# Substitutions in a nanobody against a mycobacterial core-binding domain protein

The target was a core-binding (CB) domain-containing protein from Mycobacterium: MSRISTIHITGPPTAFGAYSRAWVEQRPISGSTRAPYRRLLTEHILPTFAALSVSDISAEAVAIWHADTAPSTPVTRIHAYALLRSIMQDALDRNLIEFNPCARLRM

The starting nanobody, numbered sequentially along its chain, was: QVQLVESGGGLVQAGGSLRLSCAASGFTFSTEDMWWYRQAPGKEREWVAAILPGGGYTWYADSVKGRFTISRDNAKNTVYLQMNSLKPEDTAVYYCNVLLATSSGRYKDYWGQGTQVTVSA

Predicted complex (target, then binder):
């Protein structure tokens, strides 16, 4: 509904770090709801993916990352994966990538 | 050492304008995205705007779209926030921010000390 009112873009970002952080900041949620997303991103996702282009994130890289992330806190791992999948779905919806690399992770 | 120094805040009447600056040092400014946040008394810090290294891609919070413009001058290591049509609800301390990888591969937010913007009715 509000796509036209929110568009002020001269080109899409290619770096995952900036893309993902903007995605988290743009969600229409409260600050207290946003804080867990910021933490998941900073602590669990960015160390692996920040410097990559969104188009360079492969399903293999996601599987390796998921296996290694948050080993002592399985709920955190689940939430980090869900967050990454949501961000990559947005990239797919914007035609920045051709498939969501998080689509078929078997856990 | 990373430093971010904001300036340009002040007292302005509703409908007025201010331009904030953030001078950056201690990191390669031209390769990093830059962010503005603000915090009103008793409220959580909230995001305002962001700009990519090349300056061609910008984001804004819904509450400031159409009124605020973020820009950067990589030659001066400076990011700007032009604030127009100011409202009393824009009253806050404004912070610039950069998120950088540390030597351990972790990510850390760096903040300036902030600059006060006060918009009177």
């Amino acid at each position: 509904m509000s796509r036209i009112s929110t568009i002020h873009i001269t080109g899409p970002p290619t770096a995952f770090g900036a893309y993902s952080r903007a995605w988290v900041e743009q969600r229409p949620i409260s600050g207290s709801t946003r804080a867990p997303y910021r933490r998941l991103l900073t602590e669990h996702i960015l160390p692996t993916f920040a410097a990559l282009s969104v188009s360079d994130i492969s399903a293999e890289a996601v599987a390796i990352w998921h296996a290694d992330t948050a080993p002592s806190t399985p709920v955190t791992r689940i939430h980090a994966y869900a967050l990454l999948r949501s961000i990559m779905q947005d990239a797919l919806d914007r035609n920045l990538i051709e498939f969501n690399p998080c689509a078929r992770l078997r856990m | 050492q990373v430093q971010l120094v904001e300036s340009g805040g002040g007292l302005v009447q509703a409908g007025g304008s201010l331009r904030l600056s953030c001078a950056a040092s201690g990191f390669t400014f031209s390769t990093e995205d830059m962010w503005w946040y603000r915090q009103a008394p008793g409220k959580e810090r909230e995001w305002v705007a962001a700009i990519l290294p090349g300056g061609g891609y910008t984001w804004y919070a819904d509450s400031v779209k159409g009124r605020f413009t973020i820009s950067r001058d990589n030659a001066k290591n400076t990011v700007y926030l032009q604030m127009n049509s100011l409202k009393p609800e824009d009253t806050a301390v404004y912070y610039c921010n950069v998120l950088l990888a540390t030597s351990s591969g972790r990510y850390k937010d760096y903040w300036g000390q902030g600059t006060q913007v006060t918009v009177s009715a």

Every structure and binding outcome described here was computed, and none was measured.

## CDR3 and the target's helices

The first variant, Y107A/D109Q in CDR3, was predicted to impair binding severely. In the starting design, which served as the template, Y107 lay against the target's T42, L46, P47 and A50, while D109 formed a salt bridge with the target's R21. The variant could not be placed reliably on the target. Alanine gives up the ring and glutamine the charge, so either loss could have been responsible.

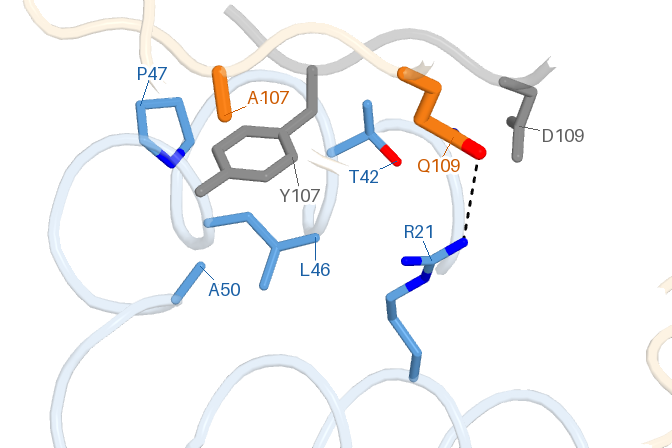
Y107A/D109Q beside target residues R21, T42, L46, P47 and A50, with old side chains in gray, new ones in orange and the target's residues in blue. In every panel, a dashed line is a polar contact in that particular model; the discussion ignores those that don't recur across predictions.

## CDR2 and its surroundings

With L52D/Y57L in CDR2, predicted affinity was essentially unchanged. The binder's L52 had rested on the target's P13, and Y57 had covered I9 and G11 through P13. D52 made no lasting contact, and L57 met T14 instead. Elsewhere, the binder's D33 gained a hydrogen bond to the backbone of target A18, while its E44 left target G31. Gains and losses may have roughly cancelled, and the template was kept.

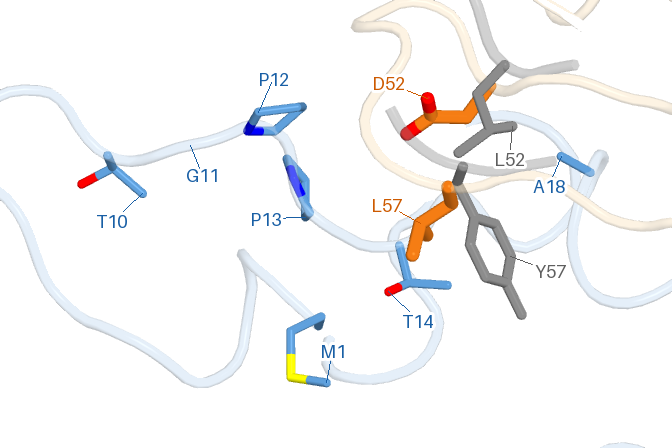
Y57L and L52D near target residues T10 through T14 and A18.

G56R/N97K brought a large predicted loss. G56 in CDR2 had only grazed the target's T10, whereas N97 in CDR3 had hydrogen-bonded to its R21. No dependable model of the complex emerged. Lysine would put a positive charge next to that arginine, a plausible source of trouble, although the accompanying substitution prevented a firm assignment.

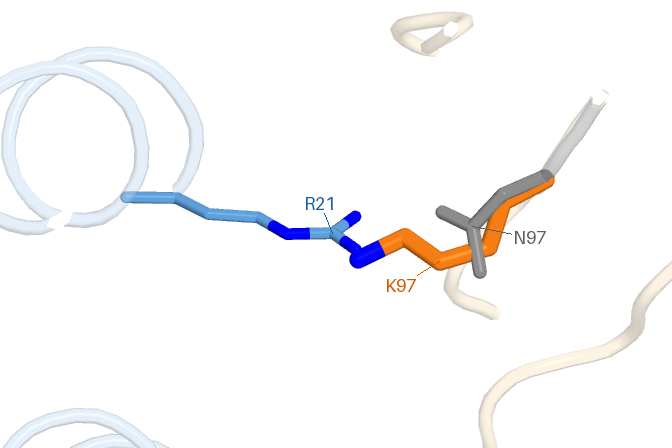
N97K beside target R21, with the variant laid onto the template's pose.

L52Q/Y57K underperformed badly in silico. Both CDR2 side chains that had met the target's P13 became flexible and polar, and the binding orientation was no longer well defined. Glutamine and lysine may have been poor partners for this proline-rich loop, but there were no new contacts with which to test that idea.

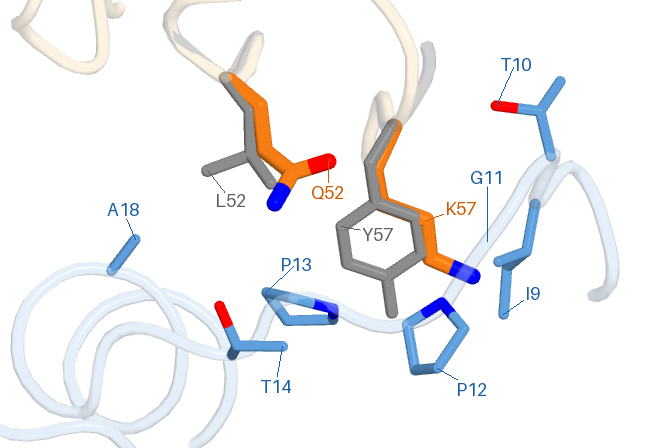
Y57K and L52Q near target residues I9 through T14 and A18, with the variant laid onto the template's pose.

Predicted affinity was also far lower for W35Y/G56Q. W35 in CDR1 had pressed against the target's R21 and A22, and G56 had sat at the margin near T10. The variant yielded no trustworthy pose. Tyrosine's smaller ring may have covered the helix less well, though the side chain added at position 56 could also have contributed.

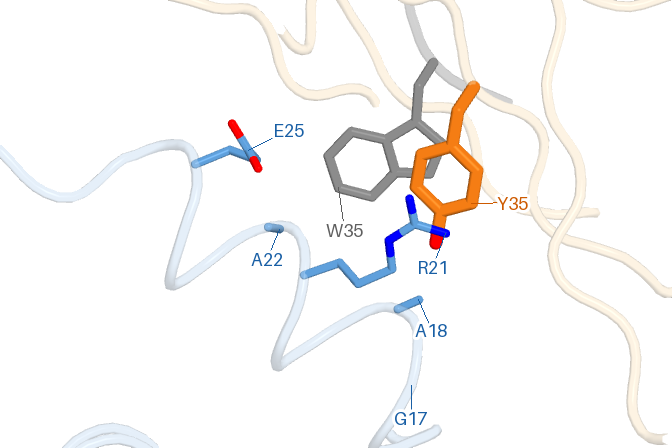
W35Y beside target residues G17, A18, R21, A22 and E25.

Y57F/Y107F, which removed a hydroxyl from each of two binder tyrosines, was computed to be unfavorable. F57 lost steady contact with the target's I9 and the adjoining loop. F107 stayed against the target's L46, P47 and A50 but no longer reached T42. Keeping the rings was thus not enough to preserve the contacts, and the cost could not be divided between the two sites.

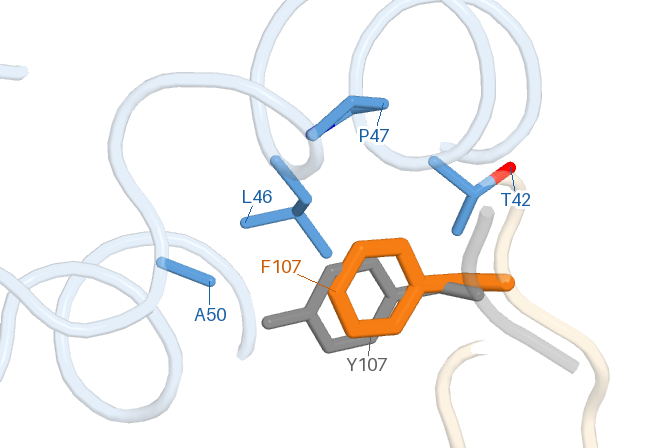
Y107F beside target residues T42, L46, P47 and A50.

At the same two positions, Y57W/Y107S was predicted to impair binding heavily. It placed a larger ring where Y57 had met the target's loop and left a small polar group where Y107 had covered the patch around L46. The complex could not be modelled with confidence. Crowding at the first site and lost nonpolar contact at the second were both possible explanations.

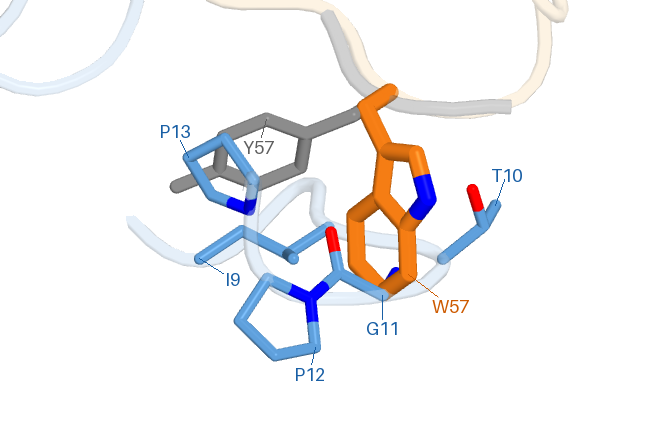
Y57W near target residues I9 through P13, with the variant laid onto the template's pose.

W59L/R106K produced a predicted gain and became the new template. W59 in CDR2 had touched the target's P13, A18 and A22, whereas the smaller leucine settled against I9 and A18. In CDR3, K106 reached the target's E43, an acidic neighbor suited to lysine, where R106 had held no stable contact.

The rest of the binder adjusted too. W35 picked up target A18, W47 picked up A22, and the backbone of Y107 hydrogen-bonded to that of T42. A smaller hydrophobic side chain at position 59 may have let the surfaces sit closer, but the benefit belonged to the pair.

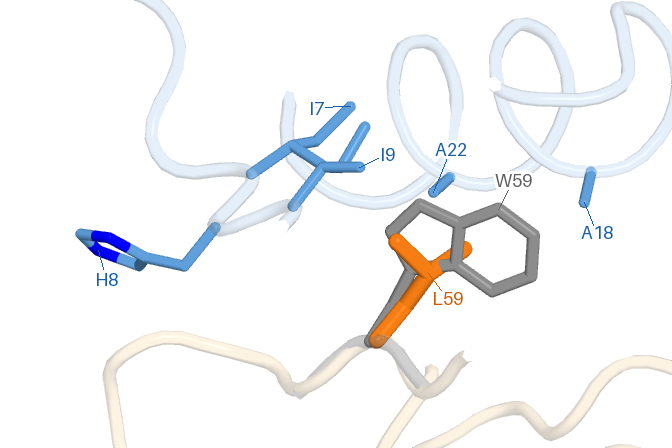
W59L near target residues I7, H8, I9, A18 and A22, with the old binder laid onto the new pose.

Against this template, D33V/G56R had lower predicted affinity. Valine at CDR1 position 33 made fuller contact with the target's A18 than aspartate had, while position 56 stayed clear of the target as either glycine or arginine. However, the binder's W35 lost target A22, and its Y57 lost T14, which it had contacted in the new template. Those losses may have outweighed the added nonpolar contact.

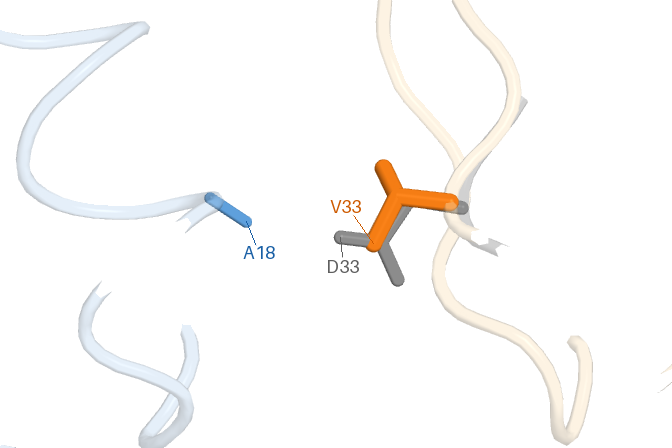
D33V beside target A18.

## Around the target's R21 and T42

W35M/Y107R was computed to be strongly unfavorable. W35 had spanned the target's A18, R21 and A22, and Y107 had combined its backbone bond to T42 with cover over L46, P47 and A50. With both aromatic side chains replaced by flexible ones, one of them charged, no reliable pose remained. The broad, flat surfaces of the rings were probably hard to replace.

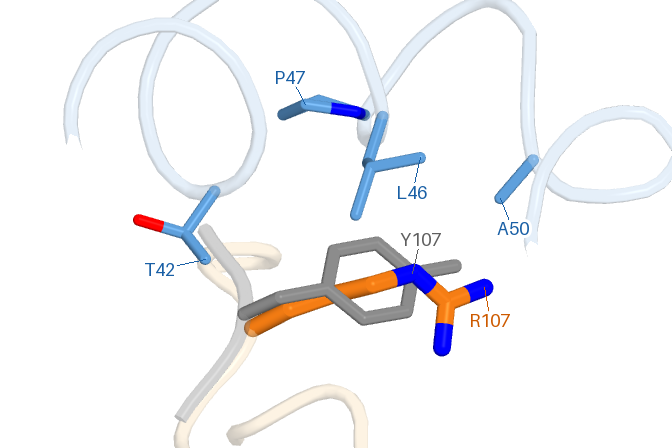
Y107R near target residues T42, L46, P47 and A50, with the variant laid onto the template's pose.

A large predicted loss followed L99T/Y107W in CDR3. L99 had lain against the target's R21 and T42, linking the arginine to the patch under Y107. The variant's placement was uncertain. Threonine is shorter and more polar than leucine, and tryptophan may not have fitted the space that tyrosine occupied, but the two effects were not separated.

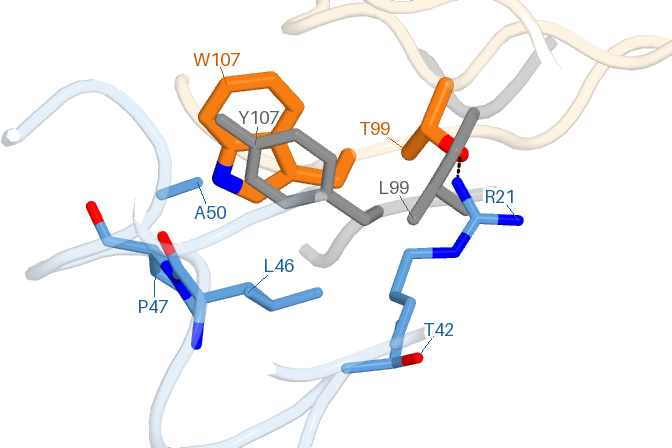
Y107W and L99T near target residues R21, T42, L46, P47 and A50.

T58V/D109Q underperformed the template by a wide margin in silico. T58 in CDR2 had made no steady contact, and valine only brushed the target's H8. Q109 still hydrogen-bonded to the target's R21, but the salt bridge was gone. The binder's Y57, L59 and K106 also lost target T14, A18 and E43, respectively. As in the first variant, the result suggested that a neutral amide could not stand in for the aspartate, although D109Q was never tested alone.

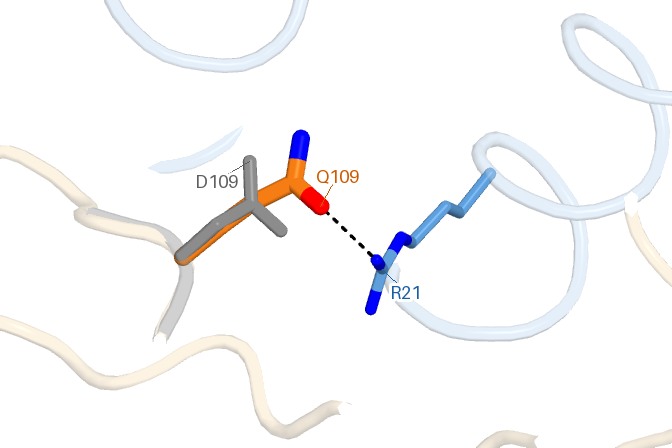
D109Q beside target R21.

Predicted affinity fell sharply with L99G/Y107F. Glycine removed the binder side chain that had met the target's R21 and T42, and phenylalanine removed the hydroxyl of Y107. No convincing complex was obtained. F107 had kept part of its patch in an earlier variant, so a cavity or added flexibility at position 99 may have contributed, though the templates differed.

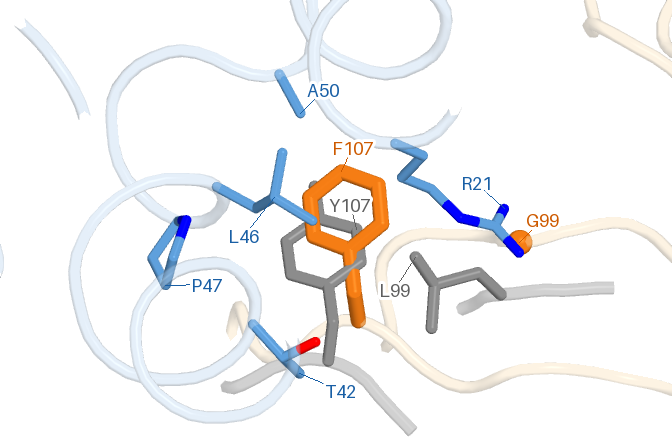
Y107F and L99G near target residues R21, T42, L46, P47 and A50.

## The target's strand and loop

Y57S/A101K was predicted to improve binding, and it was carried forward as the template. Y57 had lain along the target's G11, P12 and T14, with a hydrogen bond to T14. Serine instead bonded to the backbone of P12. New backbone-to-backbone hydrogen bonds also joined binder T58 to target T10 and binder Y60 to target H8, as when two strands pair edge to edge.

The short serine may have made room for that approach. In CDR3, K101 only skimmed the target's P47, where alanine had made no lasting contact. The contacts therefore pointed toward Y57S, without ruling out a contribution from the lysine.

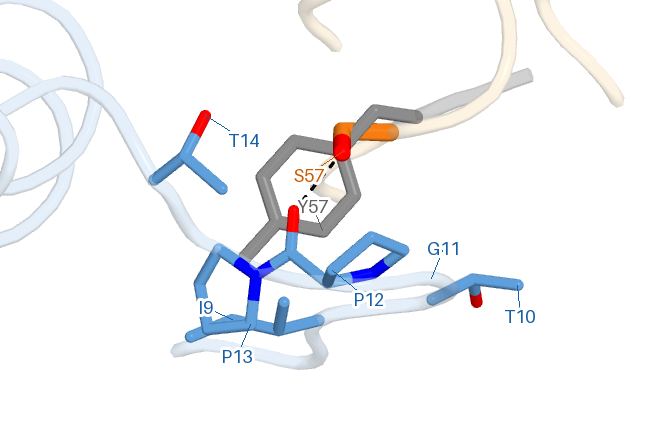
Y57S beside target residues I9 through T14.

L52E/G105I made no appreciable difference to predicted affinity, so the template stayed. L52 had by then come to rest on the target's A18. Glutamate kept that contact, added T14 and hydrogen-bonded to the backbone of A15. In CDR3, I105 lightly touched target T42, E43 and P47, where glycine had grazed only P47. Meanwhile, K106 lost target E43, and Y107 lost A50 and its backbone bond to T42. A gain in one loop may have offset a loss in the other.

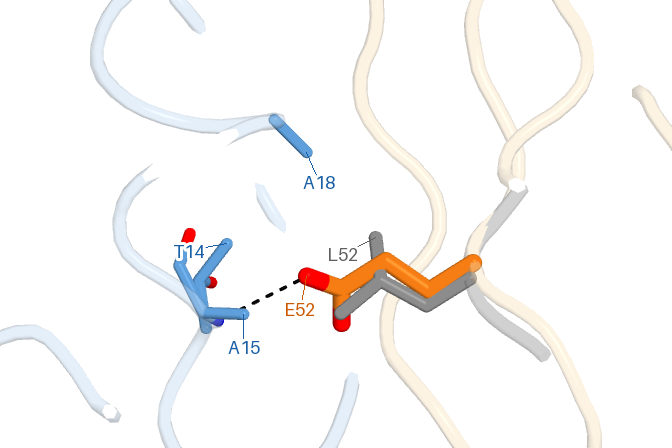
L52E beside target residues T14, A15 and A18.

For G56F/L59K in CDR2, the result was a large predicted loss. F56 leaned on the target's P12, where glycine had only skirted T10 through P12. K59 gave up leucine's fit against target I9 and A18 and made just glancing contact with A18, Y19 and A22. The hydrogen bonds from binder S57, T58 and Y60 to the target's backbone all disappeared. A charge in that nonpolar site, or the added ring, may have pried the strands apart.

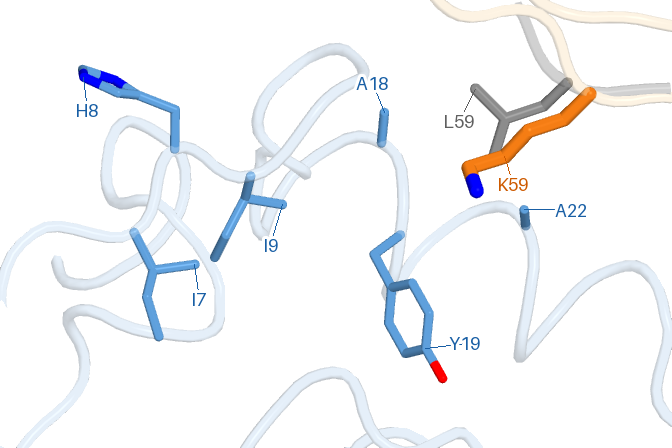
L59K near target residues I7, H8, I9, A18, Y19 and A22.

D33V/G56R, tried again on this later template, was computed to be about neutral and was not kept. V33 again sat against the target's A18, and R56 now reached P12, while the binder's L52 lost A18. The same pair had been unfavorable earlier, so its effect evidently depended on the surrounding residues. A large side chain at position 56 could also be tolerated here, which cast more suspicion on L59K in the preceding variant.

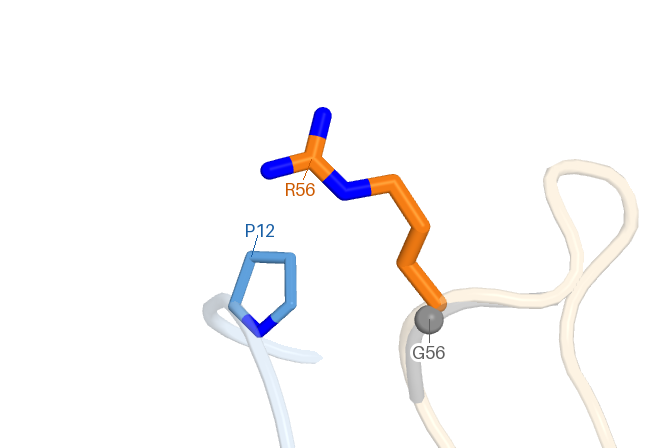
G56R beside target P12.

## The patch from T42 to A50

G105L/Y107R in CDR3 was predicted to impair binding greatly. L105 only brushed the target's E43 and P47, adding little to glycine's slight contact with P47. R107 kept target L46 but lost T42, P47, A50 and the backbone hydrogen bond, and the framework's Y37 no longer lay against target R21. Arginine seemed a poor substitute for a ring on this largely nonpolar patch, although leucine may have shared the blame.

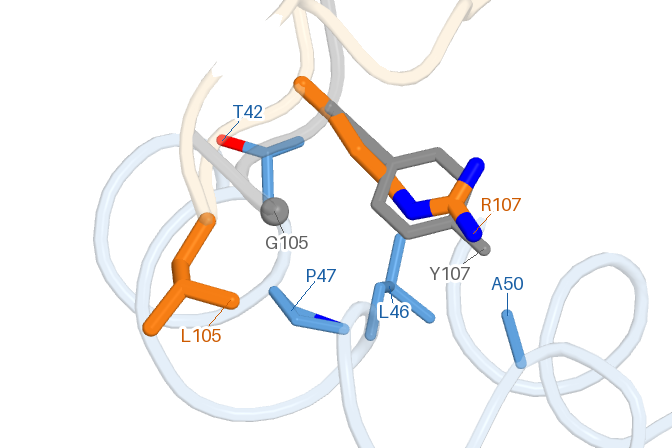
Y107R and G105L near target residues T42, L46, P47 and A50.

## The interface as a whole

The best design carried Y57S/W59L/A101K/R106K. It had a confidently modelled interface and far higher predicted affinity than the starting nanobody.

Its sequence was: QVQLVESGGGLVQAGGSLRLSCAASGFTFSTEDMWWYRQAPGKEREWVAAILPGGGSTLYADSVKGRFTISRDNAKNTVYLQMNSLKPEDTAVYYCNVLLKTSSGKYKDYWGQGTQVTVSA

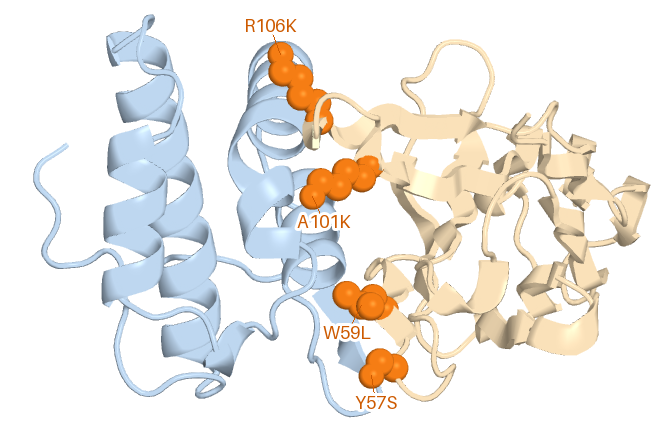
The whole final complex, with the target in pale blue, the binder in pale orange and the side chains that differ from the start as orange spheres.

The predictions favored a binder that surrounded the target's R21. D109 supplied a negative charge, N97 and Y37 supplied hydrogen bonds, and W35 and L99 supplied nonpolar cover. The framework's Y37 and W47 extended this surface to target A22, E25 and Q26. On the patch formed by target T42, L46, P47 and A50, the preferred residue was tyrosine at position 107, with the neighboring K106 reaching E43. Every variant that replaced Y107 was predicted to bind less well, though each also carried another substitution.

Along the target's strand, the models favored a small polar residue at binder position 57 and a medium-sized hydrophobic one at 59, against target I9 and A18. That combination accompanied backbone pairing of T58 and Y60 with target T10 and H8, while the framework's D62 and K65 met target T6 and H8. Binder positions 33, 52, 56 and 105 accepted some changes on the final template, with no predicted gain.

Within the limits of paired substitutions, the predictions argued against neutralizing the binder's D109, putting lysine at 97 or 59, shrinking W35 or L99, and exchanging Y107, even for another aromatic residue.